# Nanobody recognition of the flagellar rod protein FlgB

## The starting design and how it sits

The target is FlgB, a flagellar basal body rod protein, here from Deltaproteobacteria; the sequence may be one domain of it. The binder is a nanobody of 117 residues. Both chains are numbered sequentially as shown.

Target sequence: MKTDFTVSVLAKAMNLRLQKHSAIASNLANADTPGFRPRSVSFEESLQQAVERRDTRQLGGLQARIEITDDGVPRLDGNSVSVDKQMAEMTENSTVYSATAEFLRRKLGMIKRVIE

Starting binder sequence: QVQLQESGGGLVQPGGSLRLSCAASGSTSSIDITGWYRQAPGKQRELVAAIFDDGSTDYADSVKGRFTISRDNAKNTVYLQMNSLKPEDTAVYYCTALTLRRMKQYWGQGTQVTVSS

Computed backbone of the complex, before any changes:
């Protein structure tokens, strides 16, 4: 049975957003850890290519890239985490995740009704 | 970047009709899913209608049969036709768009709909 392409994209996007949430949570947990540099999760370029090709197999194999990036000038202890920036990113990530989940729920409900 | 602008809200009596418009500008060819949310005072935001990239539509049970979402690609505009309006439909209505490529969500500023006798 073929998986709907929109469902596949939404499900992958939810997975990627969970990984981003985990990275943000880790950065916040280490806001006072000497020398700590925040991690960011990047997936937009790879996702764009998979969606443009409409290839569910390539979409299924897509992985996020995790990079170490500074939020700003490091503090005296070498920590470069900005709590304000990480909280803002968490809010933005959670908002998109919630919308993605709602659209996925609605699309899955439509498919279930058709099959039944 | 995508910008969304709602219009068509207002005050209407119970049983009346309104047509909301959501005009998109910017990188509109990247928009895959469009929908309408509403938020009444003291309540959580609710997705009332959606139109997906394949043209299929879905509605919240509370508005089924009364609301119709449609899209005019030539004008880059999505509409919400609201018929048989009830006081319970009173809310700020927000247009939203989702790009699957970037998994980026855009929102309009909202338009007030008030249904009052």
């Amino acid at each position: 049975m073929k998986t709907d392409f929109t469902v596949s994209v939404l499900a992958k996007a939810m997975n990627l957003r969970l990984q981003k949430h985990s990275a943000i949570a880790s950065n916040l947990a280490n806001a006072d850890t000497p020398g700590f540099r925040p991690r960011s999760v990047s997936f937009e370029e790879s996702l764009q290519q998979a969606v443009e090709r409409r290839d569910t197999r390539q979409l299924g194999g897509l992985q996020a890239r995790i990079e170490i990036t500074d939020d700003g000038v490091p503090r005296l202890d070498g920590n470069s985490v900005s709590v304000d920036k990480q909280m803002a990113e968490m809010t933005e990530n959670s908002t998109v995740y919630s919308a993605t989940a709602e659209f996925l729920r609605r699309k899955l409900g439509m498919i279930k009704r058709v099959i039944e | 970047q995508v910008q969304l602008q709602e219009s068509g809200g207002g005050l209407v009596q119970p049983g009346g009709s309104l047509r909301l418009s959501c005009a998109a500008s910017g990188s509109t060819s990247s928009i895959d899913i469009t929908g309408w949310y509403r938020q009444a005072p003291g309540k959580q935001r609710e997705l009332v209608a959606a139109i997906f990239d394949d043209g299929s539509t879905d509605y919240a049970d509370s508005v089924k049969g009364r609301f119709t979402i449609s899209r005019d690609n030539a004008k880059n505009t999505v509409y919400l036709q609201m018929n048989s309006l009830k006081p319970e439909d009173t809310a700020v209505y927000y247009c939203t768009a989702l790009t699957l490529r970037r998994m980026k969500q855009y929102w309009g500023q909202g338009t007030q709909v008030t249904v009052s006798s």

The structures and the outcomes below are all computed by a structure prediction model, and none has been tested by experiment.

In the modelled complex, the binder lies against helical parts of the target, with F103 of the target near the middle. The binder's I33 (CDR1), L47 (framework), A50 and F52 (CDR2) and L98 (CDR3) all pack on that phenylalanine. Further along CDR3, L100 meets the target's V9 and L10, R101 pairs with E52, and M103 reaches A13, L47 and T100. CDR2 supplies the acids: D53 hydrogen-bonds to the target's T6, D54 pairs with K107, and D58 pairs with R106 and R113.

Each round changes two residues in the current best design, called the template, which is replaced only when a variant is predicted to bind better.

## CDR3 and CDR1 against the helices

Round 1 makes L98->F plus L100->R. Predicted binding to the target is examined for this variant, and the result is parity with the template, which stays as it is. L98 packs only on the target's F103; F98 also reaches V9, L10 and A13. R100 keeps V9 and gains V51, but loses L10 and sits near the like-charged R54. The added aromatic contact and the misplaced positive charge may offset each other.

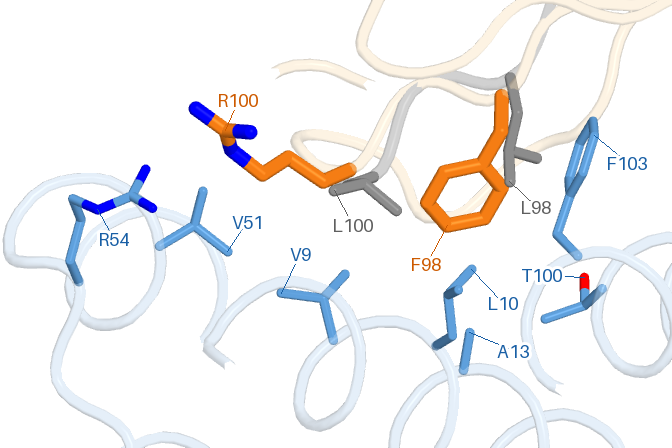
Close-up of L98->F plus L100->R near the target's V9, L10, V51, R54 and F103, with the old side chains gray, the new ones orange and the target's residues blue. Here and below, any dashes link polar atoms that lie close in one sampled model; a bond that most other predictions lack is treated as absent in the text.

Round 2 makes I33->Y plus R101->K. In this variant, predicted recognition of the target is far poorer than in the template, which is kept. I33 packs on the target's L10 and F103, while R101 packs on Q48, V51 and E52, pairs with E52 and shares a backbone hydrogen bond with Q48. The model gives no dependable placement for the new side chains, so their contacts cannot be read. Lysine preserves the charge at 101, and the loss cannot be assigned to either change.

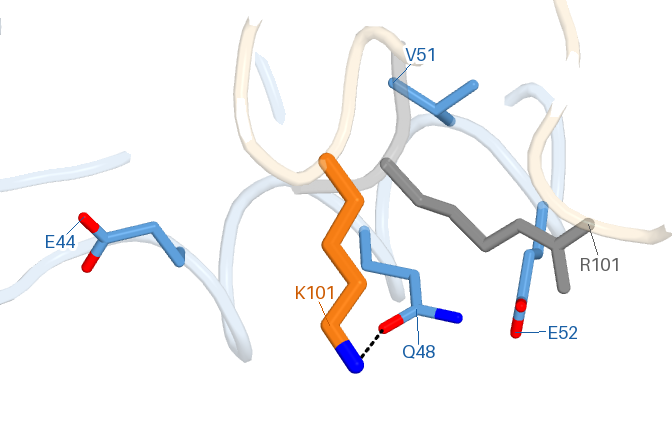
Close-up of R101->K near the target's E44, Q48, V51 and E52.

Round 3 makes Y59->W plus Q105->H. The binder bearing these changes is predicted to perform like the template, which is retained. Residue 59, in CDR2, only grazes the target's R106 before and after. At 105, in CDR3, glutamine has only slight contact with T95, V96, A99 and F103, whereas histidine packs on V96 and A99. That firmer contact brings no predicted gain, perhaps because histidine is still polar against two apolar residues.

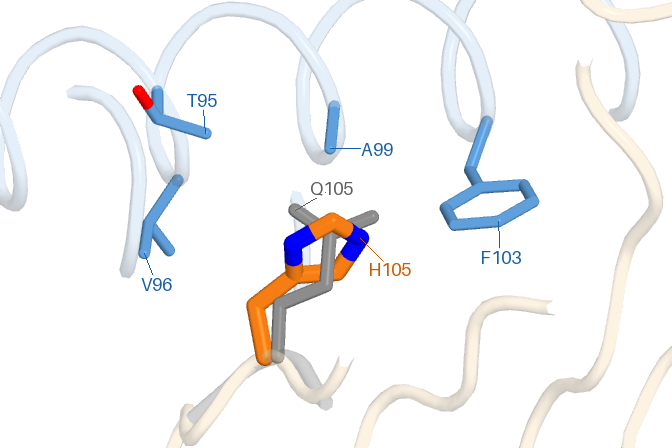
Close-up of Q105->H near the target's T95, V96, A99 and F103.

## CDR2 and the patch around F103

Round 4 makes T57->L plus L98->W. For this variant, the predicted affinity declines, and the template is unchanged. Residue 57, in CDR2, makes only marginal contact with the target's M110 either way. W98 keeps F103 and adds V96, A99 and T100, but elsewhere I33 loses L10 and A50 loses F103. The bulk of tryptophan may disturb its neighbors, though the paired change leaves this unproven.

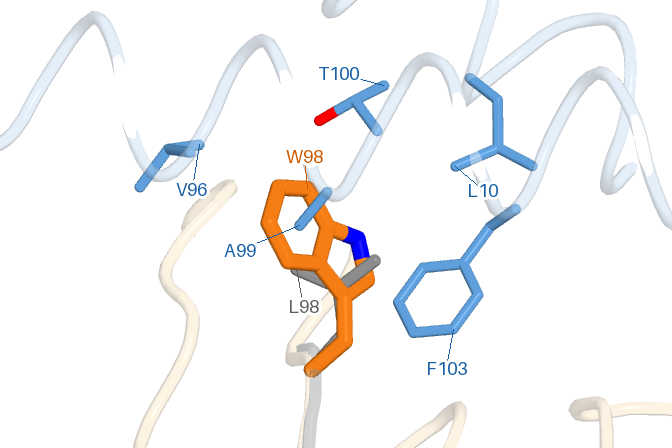
Close-up of L98->W near the target's L10, V96, A99, T100 and F103.

Round 5 makes D53->Q plus L98->V. The pair appears strongly detrimental to binding in the prediction, so the template stands. D53 hydrogen-bonds to the target's T6, and L98 packs on F103. Neither replacement is placed reliably, so no new contacts can be described. Glutamine gives up the negative charge and valine offers less apolar surface; either may contribute.

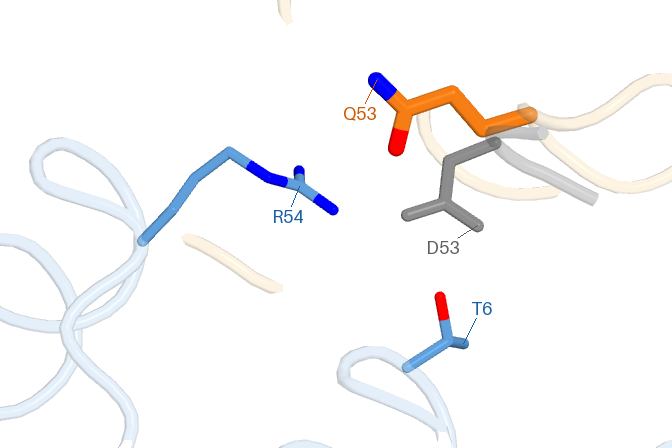
Close-up of D53->Q near the target's T6 and R54.

Round 6 makes L100->R plus M103->F. Predicted binding to the target probably deteriorates, and the template is kept. L100 packs on the target's V9 and L10; M103 packs on A13, L47 and T100, and its backbone hydrogen-bonds to R17. The variant's side chains have no trustworthy positions. L100->R also appears in round 1, where the prediction shows no loss, which casts some suspicion on phenylalanine at 103, but the different partner change prevents a firm conclusion.

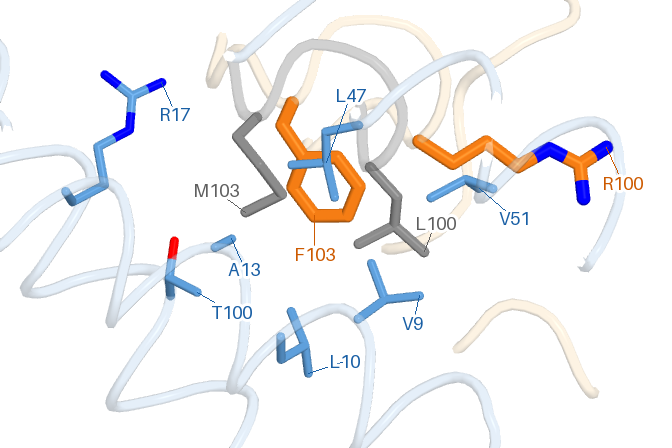
Close-up of L100->R plus M103->F near the target's V9, L10, A13, R17 and L47.

Round 7 makes F52->P plus D53->T. Predicted binding is examined for this variant, and the result is a large loss relative to the template, which remains in place. F52 packs on the target's F103, K107 and M110, beside D53 and its hydrogen bond to T6. The new contacts cannot be read with any confidence. Proline lacks the aromatic ring that F52 sets against F103, which may explain part of the loss.

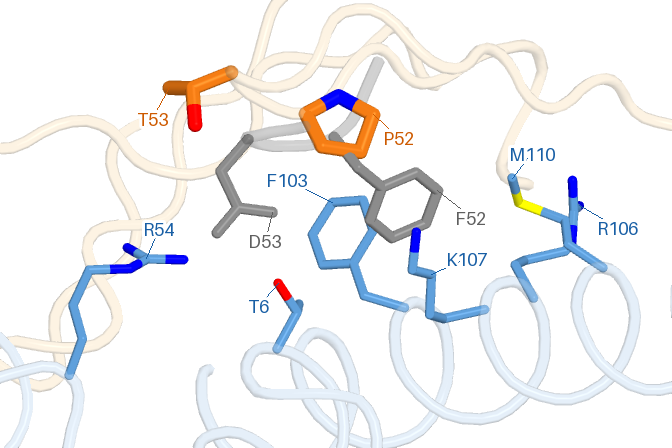
Close-up of F52->P plus D53->T, laid onto the earlier design's pose, near the target's T6, F103, K107 and M110.

## The CDR2 rim and the outer part of CDR3

Round 8 makes D53->N plus L100->I. In this variant, predicted recognition of the target is poorer than in the template, which is not replaced. N53 keeps the hydrogen bond to the target's T6, and I100 still packs on V9 and L10. The listed contacts therefore do not explain the decline.

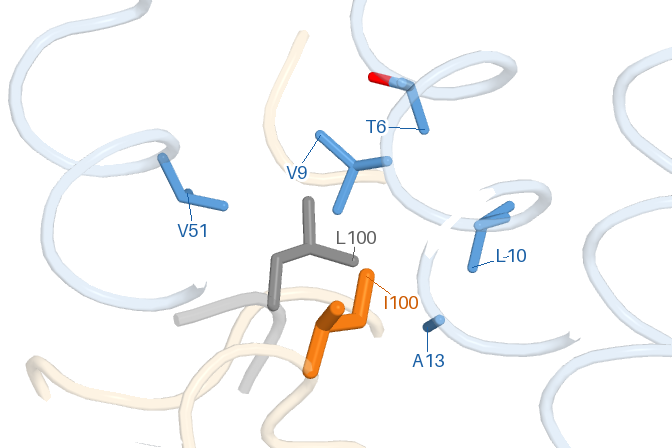
Close-up of L100->I near the target's T6, V9, L10, A13 and V51.

Round 9 makes Y59->E plus R101->T. The variant is predicted to perform like the template, which carries on. E59 still only brushes the target's R106. T101 packs on Q48 and V51 but gives up R101's salt bridge with E52 and backbone hydrogen bond with Q48. D53 also loses its hydrogen bond to T6. These polar contacts may contribute little net binding in this setting.

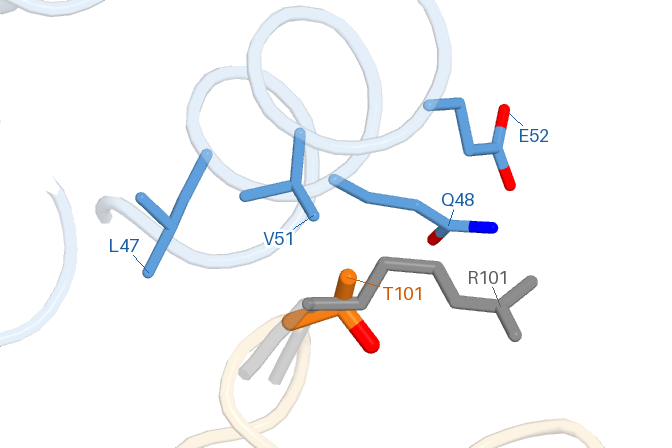
Close-up of R101->T near the target's L47, Q48, V51 and E52.

Round 10 makes D53->Y plus S56->F. The predicted affinity declines, and the template holds its place. Y53 hydrogen-bonds to and packs on the target's T6 and R54, while F56 exchanges S56's hydrogen bond to K107 for packing on M110. Other contacts disappear: I33 with L10, F52 with M110, and L47's backbone hydrogen bond to R106. Two bulky rings in CDR2 may cost more in neighboring contacts than they add.

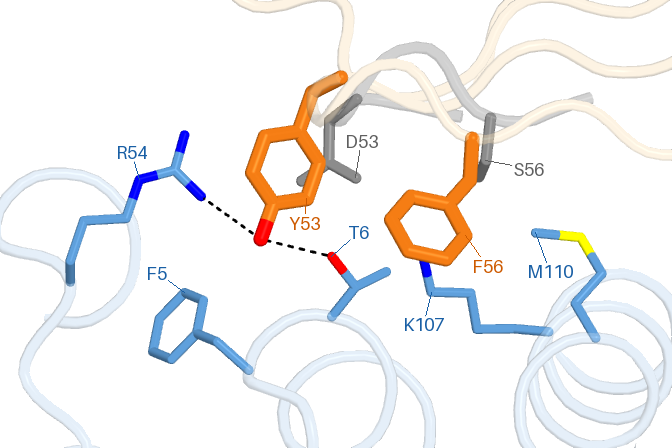
Close-up of D53->Y plus S56->F near the target's T6, R54, K107 and M110.

## The apolar side of CDR3

Round 11 makes M103->L plus Q105->L. The pair appears beneficial to binding in the prediction, and both changes enter the template. L103 still packs on the target's A13 and L47, trades T100 for F43, and keeps the backbone hydrogen bond to R17. L105 now packs on T95, V96 and A99, where Q105 made only slight contact. Replacing a polar side chain with an apolar one beside V96 and A99 is a plausible source of the gain, but the round does not separate the two leucines.

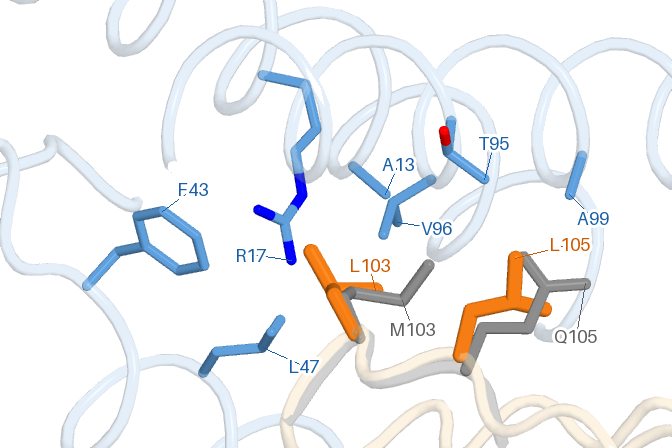
Close-up of M103->L plus Q105->L near the target's A13, F43, L47, V96 and A99.

Round 12 makes L98->F plus L100->Y on this new template. Predicted binding probably improves, and both changes are carried forward. F98 still packs on the target's F103. Y100 keeps V9, exchanges L10 for F5 and V51, and L103 gains L16. Some contacts go: A50 with F103, R101 with V51, and L105 with T95. An aromatic side chain at 100 may suit this largely apolar surface, although F98 arrives at the same time.

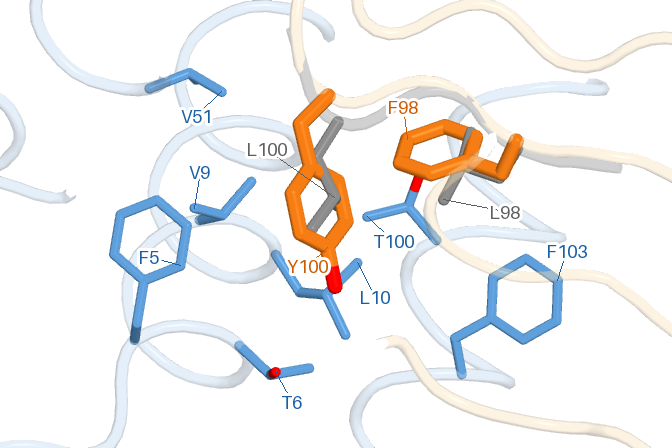
Close-up of L98->F plus L100->Y near the target's F5, V9, L10, V51 and F103.

Round 13 makes D58->N plus Y100->Q. Predicted binding is examined for this variant, and the result is a large loss relative to the template, which does not change. N58 still packs on the target's R106 and M110 and hydrogen-bonds to R106, but the salt bridges from D58 to R106 and R113 are gone. Q100 keeps V9 and V51 and loses F5. Removing a negative charge that faces two arginines is a likely cost; the polar Q100 may add to it.

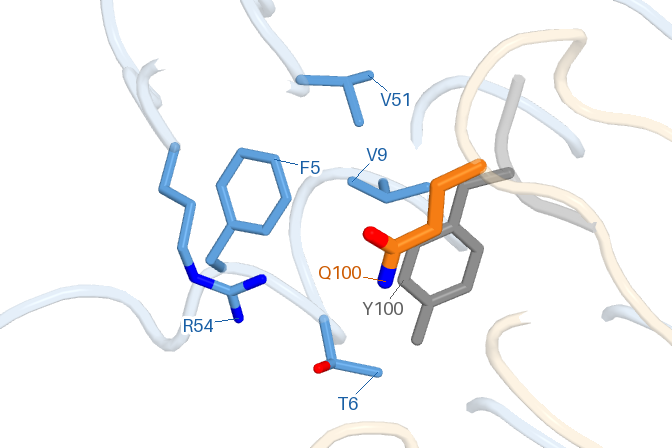
Close-up of Y100->Q near the target's F5, T6, V9, V51 and R54.

Round 14 makes L103->R plus L105->F. In this variant, predicted recognition is far poorer than in the template, which is kept. R103 retains the backbone hydrogen bond to the target's R17 and packs on F43, E44 and L47, but loses A13 and L16. F105 keeps A99 and adds T100 and F103, while F98 loses F103. A charged side chain probably fits poorly where L103 meets apolar residues, though F105 may share the blame.

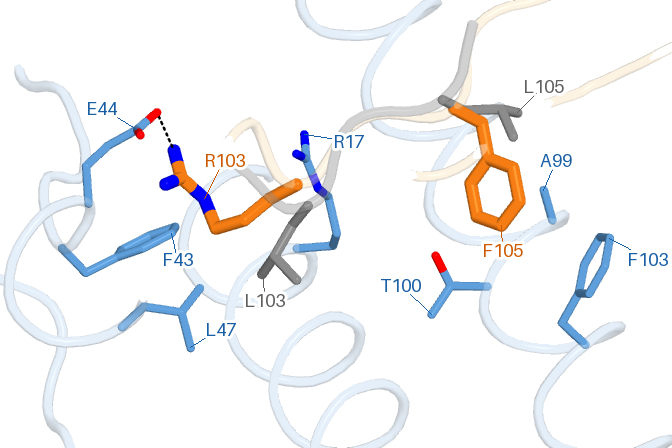
Close-up of L103->R plus L105->F near the target's R17, F43, L47, A99 and F103.

Round 15 makes Y100->V plus L103->F. The binder bearing these changes is predicted to fall far short of the template, which stays. V100 keeps Y100's partners on the target, F5, V9 and V51. F103 of the binder keeps all of L103's contacts and adds V9, K12 and V51, yet F98 exchanges the target's F103 for V9. More contacts do not mean better predicted binding here; the larger ring at 103 may crowd its surroundings.

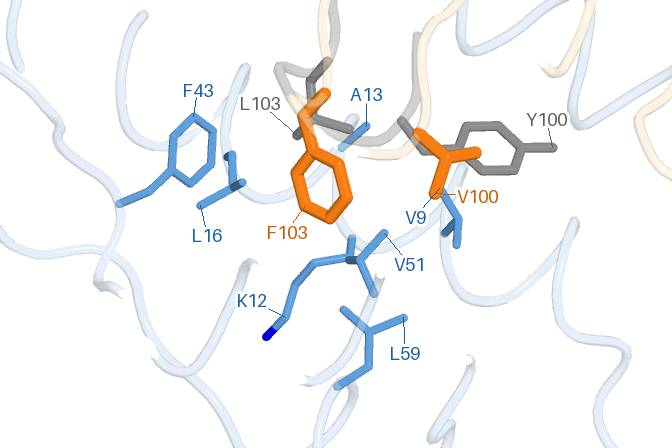
Close-up of Y100->V plus L103->F near the target's V9, A13, L16, F43 and V51.

Round 16 makes I33->L plus F98->I. The predicted affinity declines, and the template is unaltered. L33 still packs on the target's L10 and F103, and I98 still packs on F103. Elsewhere, L103 loses L16 and S56 loses M110. Isoleucine's lack of an aromatic ring against F103 may matter, but the contacts at the two changed positions show no clear cause.

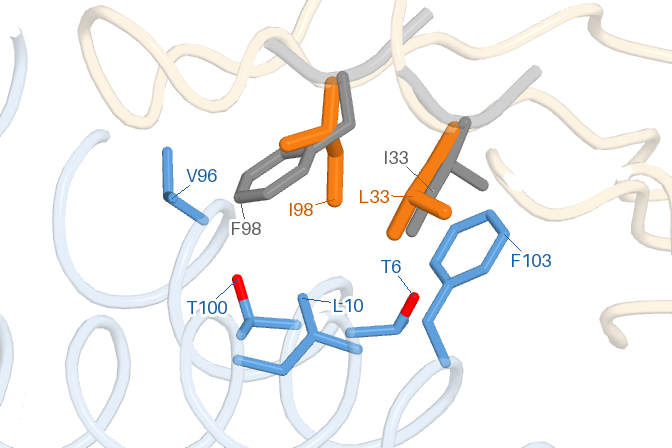
Close-up of I33->L plus F98->I near the target's L10, V96, T100 and F103.

Round 17 makes F98->Y plus R101->Y. The pair appears inconsequential for predicted binding, and the template is retained. Y98 keeps the target's F103, adds L10 and T100, and hydrogen-bonds to T100. Y101 keeps Q48 but loses E52 and the salt bridge to it. The gain at one position may balance the loss at the other.

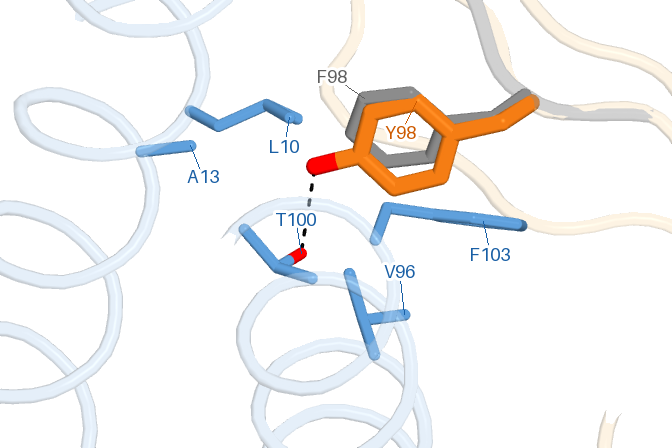
Close-up of F98->Y near the target's L10, A13, V96, T100 and F103.

## The final complex

The best design is the template set in round 12. It differs from the start by L98->F, L100->Y, M103->L and Q105->L, and its predicted binding is far better than the starting design's.

Final binder sequence: QVQLQESGGGLVQPGGSLRLSCAASGSTSSIDITGWYRQAPGKQRELVAAIFDDGSTDYADSVKGRFTISRDNAKNTVYLQMNSLKPEDTAVYYCTAFTYRRLKLYWGQGTQVTVSS

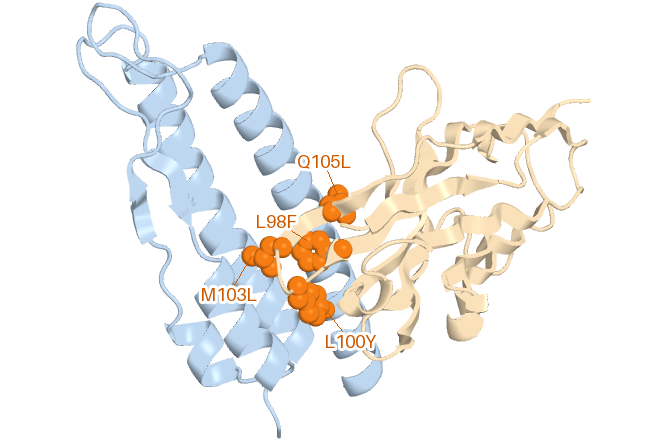
The whole final complex, with the target pale blue, the binder pale orange and the side chains that differ from the start shown as orange spheres.

## What this target wants from a binder

The predictions favor an apolar CDR3 set against the target's helices. At 98, phenylalanine serves well against the target's F103 and tyrosine is tolerated; tryptophan, valine and isoleucine all occur in losing pairs. At 100, tyrosine beside F5, V9 and V51 belongs to the best design, while glutamine, valine and isoleucine accompany losses and arginine gives mixed results. Leucine is favored at 103, near A13, L16, F43 and L47; phenylalanine there is in two losing pairs and arginine in one. At 105, leucine suits the surface around A99, histidine is neutral, and phenylalanine is seen only in a losing pair.

CDR2 is best left with its acids and its aromatic residue. D58 faces R106 and R113, and F52 packs on F103, K107 and M110; the single change tried at each comes with a large predicted loss. Every replacement of D53 also accompanies a loss, even when its hydrogen bond to T6 survives. I33 in CDR1 is likewise best kept.

Positions 59 and 101 offer more freedom. Both changes at 59 are neutral, as are threonine and tyrosine at 101, despite the lost salt bridge to E52; lysine at 101 appears only in a losing pair. Because every round pairs two changes, these preferences are inferences about positions, not isolated effects. The predictions advise against putting charge into the pocket around 103, removing it opposite the arginines, or adding bulk merely to collect contacts.